Fitting an antibody to the helical surface of FAM13B

A helical protein surface that mixes oily, polar and charged side chains poses a chemical problem: a binder has to cover the nonpolar groups while compensating the polar ones for the water they lose. Here the target is human protein FAM13B, and the binder is an antibody Fv, a pair of heavy and light variable domains. Nothing has been tested at the bench; all structures and effects on binding are a model's predictions.

Target sequence: IPLDELQQGGHPDNEVPFIVRHVVDYIEEHGGLEQQGLFQVNGNAETVEWLRQRYDSGEEVDLVKEADVPSAISLLRFFLQELPEPVIPGSLHIHLMQLSQDYNNEDEFGRKLRFLLQQLPPVNYSLLKFLCRFLANVASHHEEIWSANSLAAVFGPDVFHIYTDVEDMKEQEIVSRIMAGLLENYYEFF

Starting design: VH: QVQLVESGGGVVQPGRSLRLSCTASGFTFSSYGMHWVRQAPAKGLEWVATIWYDGYNKWYADSVKGRFTFSRDNSQDTLYLQLNSLRPEDTAVYYCARDQYPLHLSAYAFDIWGQGTMVTVSS VL: AIRMTQSPSSFSASTGDRVTITCRASQDIKSYVAWYQQKSGKAPKFLIYAASTLQSGVPSRFSGSGSGTDFTLTINSLQSEDFATYYCQQYYETPLTFGQGTRVEIT

Computed backbone of the complex, before any changes:
């Protein structure tokens, strides 16, 4: 289901899809930020699919009773992966890849990235902001385990829908660099 | 040698529309981002809109977003600014301006300016 | 939006004077500042970018300095043709914003 269709009647700054807000709140409230291996363990596939179907139908879900942190993370990642258009739309990818010209100039890289983010639809921007706040929070609690770079490597592909093999390493590099930059400098971008 | 010439200004009533044009000469137009900046009588400068060299990416000031549309025709070296639902506060001299650097992903300073075209919105 | 506040709003000076105009940004904008000169009835003229880099063809009596939030345009040895209003402009982010202007009058 397109992202703009999932966000109905809300203010863009306060409206991310309910499933995203619910899952992230659960992770943050139930010790998820304190777990080692947080993003290295997949949730049970049957549990994740069952929860997904209930969210899609609008059923009330009690994550405390019915899920665990790995399942909540798997559900979040599945949601990002299954969007018809990625959070960072393909129309921006060619321009974002050109940021590689500024790898040696952090100020200019950041400024150009900020300009490009302003091209996002409001709903996409709100979701990206919410997700980056969550991931930056994870990085701040687990610096010894989860750096911004490692989280960027996990979630970058989901945000861009760029799941390339080793032959497309340049795309993976810039995707990771953008995501890491957003996490490390969250308040500069949002 | 390098020149920008605006046209299409005039006097109109509130709620009406105008289309401004800016014709470029003396440089490779299709390589440059372009801008509109306006100046109300006896007031300072206000950025209105930016368009990249390829015409795909555009930015607007909040005061005009949804009412103004910026476009370019690279085959005719011409910019257009469609001004819809005009209000008295849109009264200004409208300048087109060239972005400082060709083929860049964002706006920089404005190195070449036209002489402007006056838009007056009054009942 | 980033507010650019110029001071003073106007002043008078004599040929040969050193003139200083300041511009303060409401947040850190690195060095993404430009300066323009506008004479009455004319379009603005580009003077300085990146806070301190003179545009080609601009007389060396003009200089710019600053970074972060505080920026300065200096005219060493003011000339009669320098009577104008001067604007700073940030290009760190949209909306692109200008200072309110500083009018320099030559006596």
């Amino acid at each position: 289901i397109p992202l703009d269709e999932l966000q109905q009647g809300g203010h863009p700054d306060n409206e991310v899809p309910f499933i995203v807000r619910h899952v992230v709140d659960y992770i943050e409230e139930h010790g998820g930020l304190e777990q080692q291996g947080l993003f290295q363990v997949n949730g049970n596939a049957e549990t994740v699919e069952w929860l997904r179907q209930r969210y899609d139908s609008g059923e009330e879900v009690d994550l405390v009773k019915e899920a665990d942190v790995p399942s909540a993370i798997s559900l979040l990642r599945f949601f990002l992966q299954e969007l018809p258009e990625p959070v960072i739309p393909g129309s921006l990818h060619i321009h974002l890849m050109q940021l590689s010209q500024d790898y040696n100039n952090e100020d200019e890289f950041g400024r150009k990235l900020r300009f490009l983010l302003q091209q996002l639809p409001p709903v996409n921007y709100s979701l990206l902001k919410f997700l980056c706040r969550f991931l930056a929070n994870v990085a701040s609690h687990h610096e010894e385990i989860w750096s911004a770079n490692s989280l960027a490597a996990v979630f970058g592909p989901d945000v861009f829908h760029i799941y390339t093999d080793v032959e497309d390493m340049k795309e993976q590099e810039i995707v990771s660099r953008i995501m890491a930059g957003l996490l490390e400098n969250y308040y500069e971008f949002f | 040698q390098v020149q920008l010439v605006e046209s299409g200004g005039g006097v109109v009533q509130p709620g009406r529309s105008l289309r401004l044009s800016c014709t470029a000469s003396g440089f490779t137009f299709s390589s440059y981002g372009m801008h509109w900046v306006r100046q109300a009588p006896a007031k300072g400068l206000e950025w209105v809109a930016t368009i990249w060299y390829d015409g795909y990416n555009k930015w607007y000031a909040d005061s005009v977003k949804g009412r103004f549309t910026f476009s370019r025709d690279n085959s005719q070296d011409t910019l257009y600014l469609q001004l819809n639902s005009l209000r008295p506060e849109d009264t200004a001299v409208y300048y087109c301006a060239r972005d400082q650097y060709p083929l860049h992903l964002s706006a920089y300073a404005f190195d070449i300016w036209g002489q402007g075209t006056m838009v007056t919105v009054s009942s | 939006a980033i507010r650019m506040t110029q001071s003073p709003s106007s002043f008078s000076a004599s040929t040969g004077d050193r003139v200083t105009i300041t511009c303060r940004a409401s947040q850190d904008i690195k060095s993404y500042v430009a300066w323009y000169q506008q004479k009455s009835g004319k379009a603005p003229k580009f003077l300085i970018y990146a806070a301190s880099t003179l545009q080609s063809g601009v007389p060396s009596r003009f200089s710019g300095s600053g970074s972060g939030t505080d920026f300065t345009l200096t005219i060493n040895s003011l000339q009669s043709e320098d009577f104008a209003t001067y604007y700073c402009q940030q290009y760190y982010e949209t909306p692109l914003t200008f200072g309110q202007g500083t009018r320099v009058e030559i006596t």

Numbering runs sequentially along each chain, not by an antibody scheme. Binder residues are marked heavy or light, and unmarked residues belong to FAM13B. Each trial mutates the current lead, meaning the best design so far. At first this is the starting design, which the model cannot place reliably on the target.

What do heavy N57K, heavy A107S and light Y32A do together? They add a positive charge to the binding loop CDR-H2, add a hydroxyl to CDR-H3 and remove a ring from CDR-L1. The original residues have no dependable contacts to inspect. The variant probably scores below the start, which remains the current lead. Its placement is also uncertain, so contacts cannot explain the result.

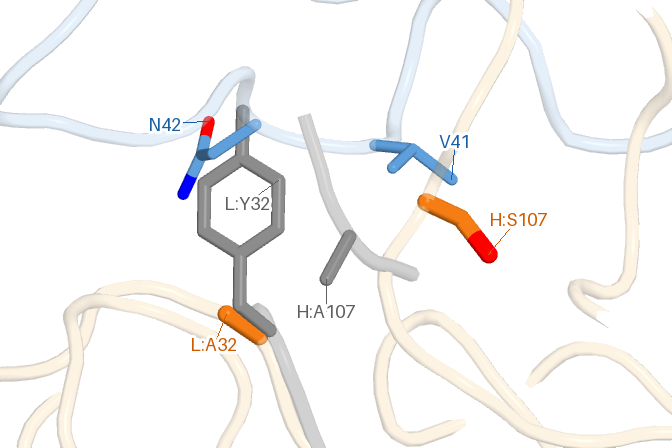
Light Y32A and heavy A107S near target Val41 and Asn42, with the old binder laid onto the new pose, old side chains in gray, new ones in orange and target residues in blue. Throughout, dashed lines are the polar contacts of just the one model drawn; a bond that most other predictions lack is treated as absent in the text.

How does the start respond to heavy W59Y, heavy L105H, heavy A107D and light Y32R? These shrink a ring in CDR-H2, make CDR-H3 more polar and put a charge in CDR-L1. By the model, this variant is probably less likely to bind, and it is set aside. No clear binding geometry emerges to suggest why.

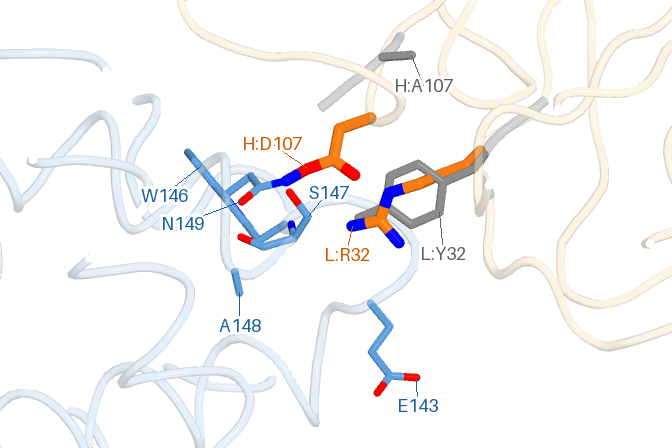
Light Y32R and heavy A107D near target Glu143, Trp146 and Asn149, with the old binder overlaid on the new pose.

What follows from heavy N57Q, heavy K58N and light L96V? CDR-H2 gets a longer amide and loses a charge, while a nonpolar side chain in CDR-L3 shortens. The trial probably scores below the start, so the current lead stays. Again the complex is too uncertain to interpret.

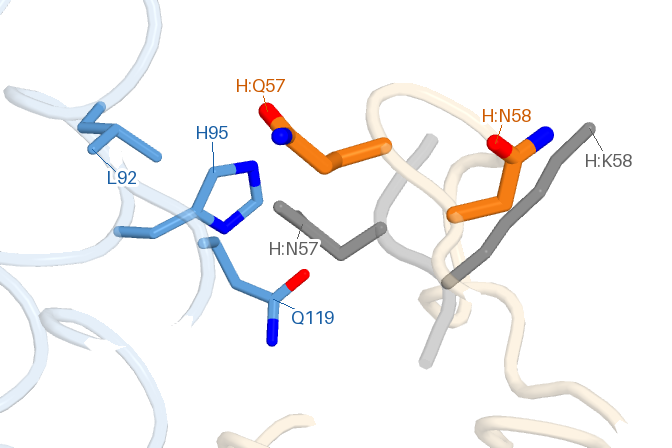
Heavy N57Q and heavy K58N with target Leu92, His95 and Gln119.

What happens with heavy W59Q, L105W, S106A and A107P? The first trades a ring for an amide in CDR-H2, and the others rework a stretch of CDR-H3 that has no established partners. The variant scores far above the start and becomes the current lead, with all four mutations carried forward.

The antibody now has a well-defined position. Heavy Trp105 lies against His95, Leu99, Lys112, Phe115 and Leu116 and hydrogen-bonds to Gln98. Heavy Ala106 and heavy Pro107 both meet Phe115, and the proline's backbone forms a hydrogen bond with Arg111. Heavy Gln59 hydrogen-bonds to Gln118. Burial of nonpolar surface by a proline-stiffened loop is a plausible reason, though no single mutation can take the credit.

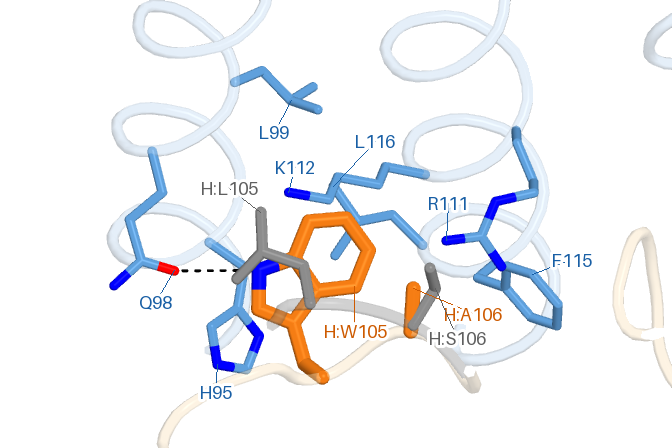
Heavy L105W and heavy S106A with target His95, Gln98, Lys112, Phe115 and Leu116.

How do heavy P107A and light E93Y affect this arrangement? The proline contacts Arg111 and Phe115, while light Glu93, in CDR-L3, only grazes Phe115. The pair is predicted to weaken binding greatly and is dropped. The model no longer settles on a placement. A looser CDR-H3 could be responsible, as could the bulky new tyrosine.

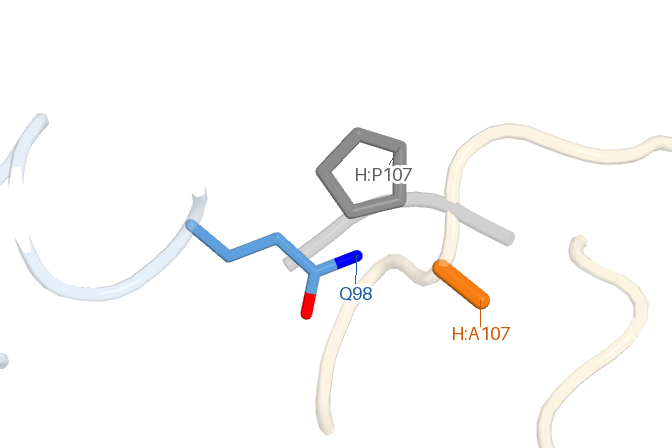
Heavy P107A near target Gln98, with the old binder superimposed on the new pose.

What if heavy P107A comes with heavy A106R? Both old residues rest on Phe115, and the proline also bonds to Arg111. This trial scores far below the current lead, which is kept. The defined pose disappears again. A long, charged arginine may fit poorly beside Phe115, but its effect cannot be separated from the loss of proline.

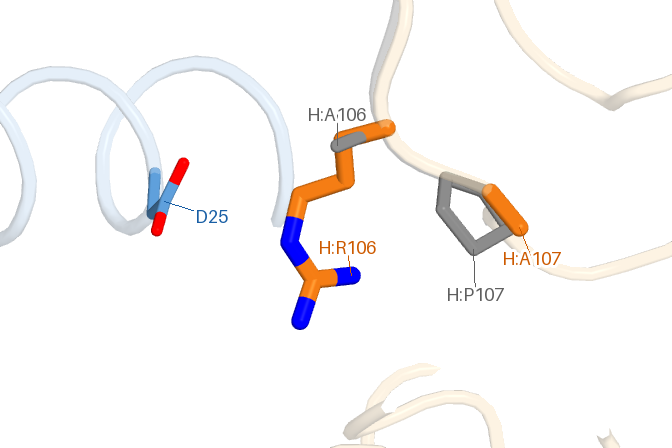
Heavy A106R and heavy P107A near target Asp25, with the old binder overlaid on the new pose.

What comes of heavy Q59W, heavy A106S, heavy P107A and light E93M? The outgoing residues supply hydrogen bonds to Gln118 and Arg111 and contact with Phe115. The set is expected to reduce affinity sharply and is not kept. Heavy Trp105 is still present, yet cannot secure a reliable pose in this setting. All three variants that lose the pose share heavy P107A, which suggests that the proline matters, although it never changes alone.

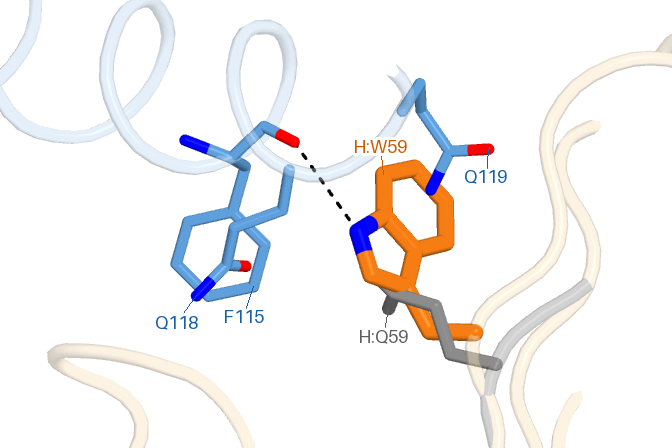
Heavy Q59W with target Phe115, Gln118 and Gln119.

What is the effect of light K30R and light T94Y? Light Lys30, in CDR-L1, rests against Asp107. Light Thr94, in CDR-L3, touches Phe115 and hydrogen-bonds to Gln118. The pair is predicted to strengthen binding greatly, and both mutations enter the current lead.

Light Arg30 forms salt bridges with Asp107 and Glu188. Light Tyr94 lies against Phe115 and Gln118, bonding to the latter through its own backbone. Nearby, light Glu93 pairs with Arg114, light Leu96 reaches Phe115, and heavy Gln59 shifts its hydrogen bond to the backbone of Gln118. Light Tyr32 loses its packing against Glu108, and light Tyr92 its hydrogen bond to Arg114. Better charge pairing and fuller cover of Phe115 may both contribute.

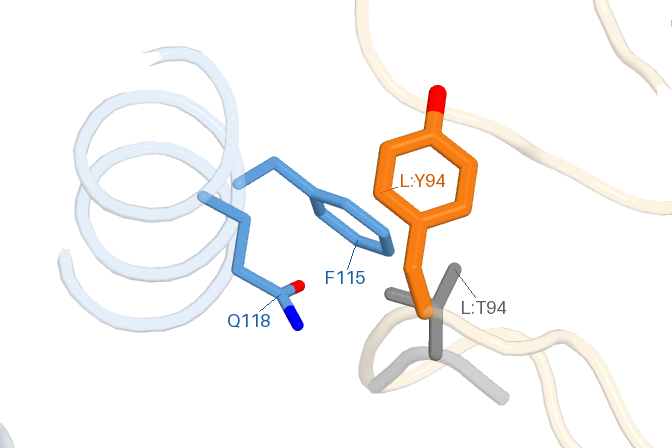
Light T94Y with target Phe115 and Gln118.

How does heavy H104F fare? The histidine, in CDR-H3, makes only glancing contact with Lys112. Predicted binding is about the same, and the current lead stands. The phenylalanine finds no lasting partner, which may be why it adds nothing. The salt bridge from light Arg30 to Glu188 is lost at no evident cost.

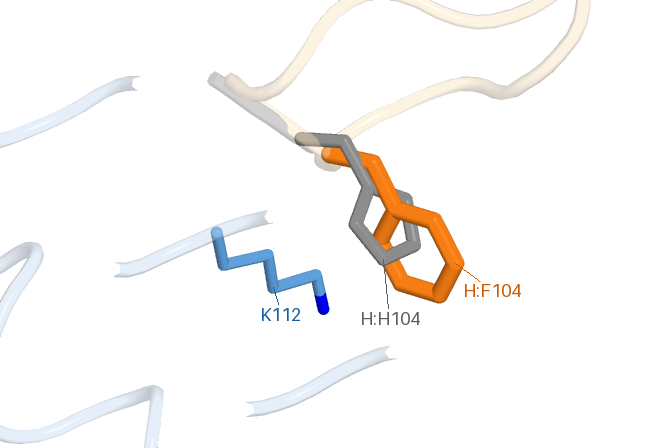
Heavy H104F with target Lys112.

What does a larger ring do in heavy Y108W? This CDR-H3 tyrosine lies against Glu108 and Arg111 and hydrogen-bonds to both. The variant scores about level with the current lead, so tyrosine stays. Of those contacts, tryptophan keeps only the packing against Arg111. Elsewhere, heavy Trp52 meets Leu116, heavy Tyr53 meets His95, and Arg114 trades its salt bridge with light Glu93 for a hydrogen bond with light Tyr92. The gains and losses may cancel.

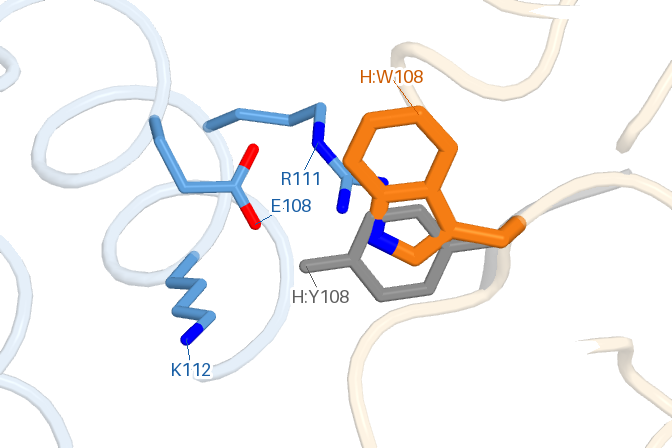
Heavy Y108W with target Glu108, Arg111 and Lys112.

What about heavy H104E, which puts an acid in place of the histidine that brushes Lys112? It is expected to enhance affinity slightly and joins the current lead. The glutamate forms a salt bridge with Lys112, and heavy Trp52 gains contact with Leu116. Since phenylalanine makes no difference here, complementary charge is the likely benefit, perhaps a small one because water competes for both partners.

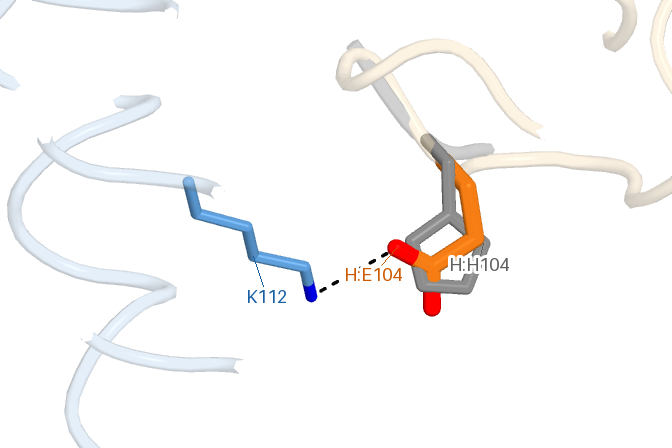
Heavy H104E with target Lys112.

What changes with heavy N57V, light Y91Q and light Y92E? Heavy Asn57 hydrogen-bonds to Gln119. In CDR-L3, light Tyr91 bonds to Arg111 through its backbone, and light Tyr92 leans on Arg111 and Arg114. By the model, the variant is about as likely to bind as the current lead, and it is not adopted.

Light Gln91 preserves the backbone bond, light Glu92 forms a salt bridge with Arg114, and heavy Val57 touches Gln119. Heavy Tyr56 gains contact with Ile94 and His95. Against this, light Arg30 comes near the similarly charged Arg114, and heavy Trp52 and heavy Gln59 lose contacts around Gln118 and Gln119. The exchange appears roughly even.

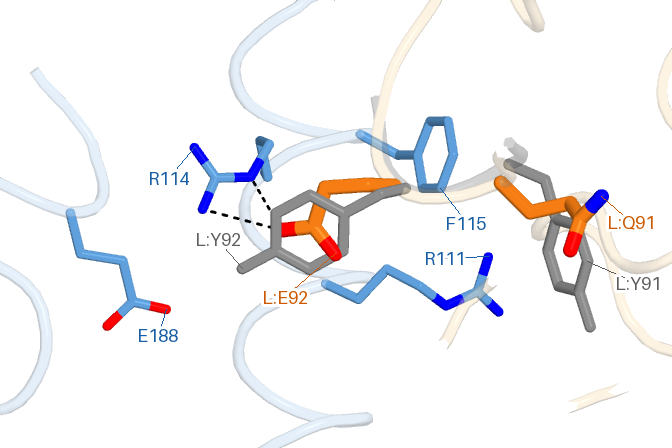
Light Y92E and light Y91Q with target Arg111, Arg114, Phe115 and Glu188.

How do heavy K58Q, heavy W105Y, heavy Y108T and light Y92H combine? Heavy Lys58 scarcely reaches Gln119, while heavy Trp105 sits against His95, Lys112 and Leu116 and bonds to Gln98. Heavy Tyr108 engages Glu108 and Arg111, and light Tyr92 touches Arg111 and Arg114. The combination is predicted to weaken binding, leaving the current lead in place.

Heavy Tyr105 keeps the packing but bonds to the backbone of Lys112 instead of to Gln98. Heavy Thr108 loses Glu108 and hardly meets Arg111. Light His92 hydrogen-bonds to Arg114 and the backbone of heavy Gln58 to Gln119, but heavy Asn57 and heavy Gln59 let go of Gln119. Removing the ring at heavy 108 is a plausible cause, though the trial does not isolate it.

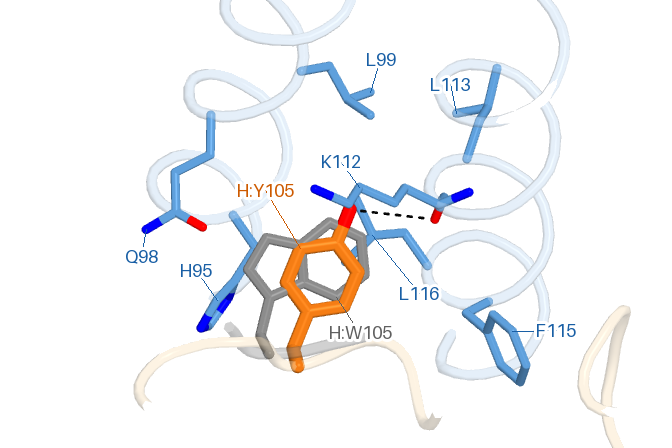
Heavy W105Y with target His95, Gln98, Lys112 and Leu116.

What does heavy W105L do alone? It replaces the ring that spans His95, Lys112 and Leu116 and bonds to Gln98. Expected affinity is about unchanged, and tryptophan is retained. The leucine settles against Ile94 and His95, while the backbone of heavy Leu103 takes over the bond to Gln98. Heavy Ala106 gains contact with Phe115 and heavy Tyr108 bonds to Lys112, although heavy Trp52 loses its packing. The loop seems able to compensate, so the earlier large gain probably does not depend on tryptophan alone.

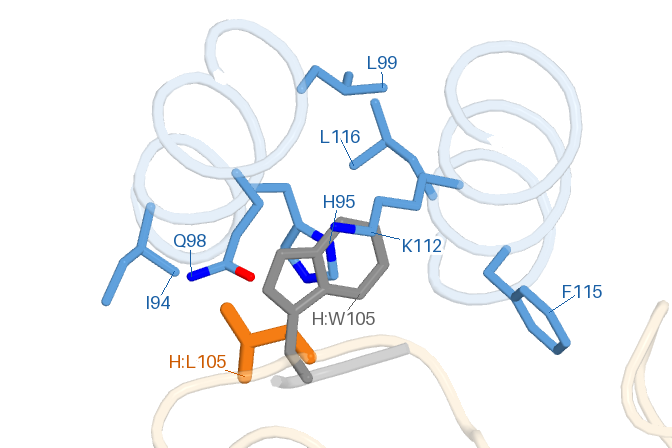
Heavy W105L with target Ile94, His95, Gln98, Lys112 and Leu116.

The best design overall carries heavy W59Q, H104E, L105W, S106A and A107P, with light K30R and T94Y. It scores far above the start, and its interface is predicted with confidence.

Final design: VH: QVQLVESGGGVVQPGRSLRLSCTASGFTFSSYGMHWVRQAPAKGLEWVATIWYDGYNKQYADSVKGRFTFSRDNSQDTLYLQLNSLRPEDTAVYYCARDQYPLEWAPYAFDIWGQGTMVTVSS VL: AIRMTQSPSSFSASTGDRVTITCRASQDIRSYVAWYQQKSGKAPKFLIYAASTLQSGVPSRFSGSGSGTDFTLTINSLQSEDFATYYCQQYYEYPLTFGQGTRVEIT

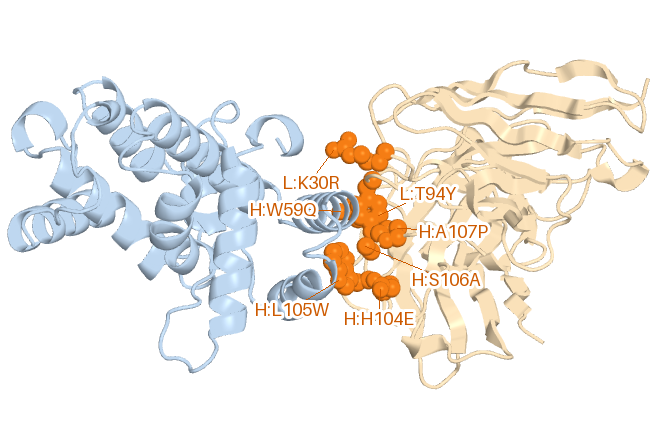
The whole final complex, with the target in pale blue, the binder in pale orange and side chains that differ from the start as orange spheres.

The predictions favor a binder that surrounds Phe115 with nonpolar surface, here from heavy Pro107, light Tyr94 and light Leu96, and covers the patch around His95 with a large hydrophobic residue at heavy 105, where tryptophan and leucine do about equally well. Around this core they favor opposite charges: light Arg30 for Asp107 and Glu188, an acid in CDR-L3 for Arg114 and, for a slight gain, heavy Glu104 for Lys112. An aromatic ring at heavy 108 suits Arg111, and heavy Gln59 offers hydrogen bonds to Gln118 and Gln119.

Above all, the predictions argue against replacing heavy Pro107 with alanine. They also suggest caution over a bulky charge at heavy 106 or a small side chain at heavy 108, though each of these warnings rests on mutations made in combination.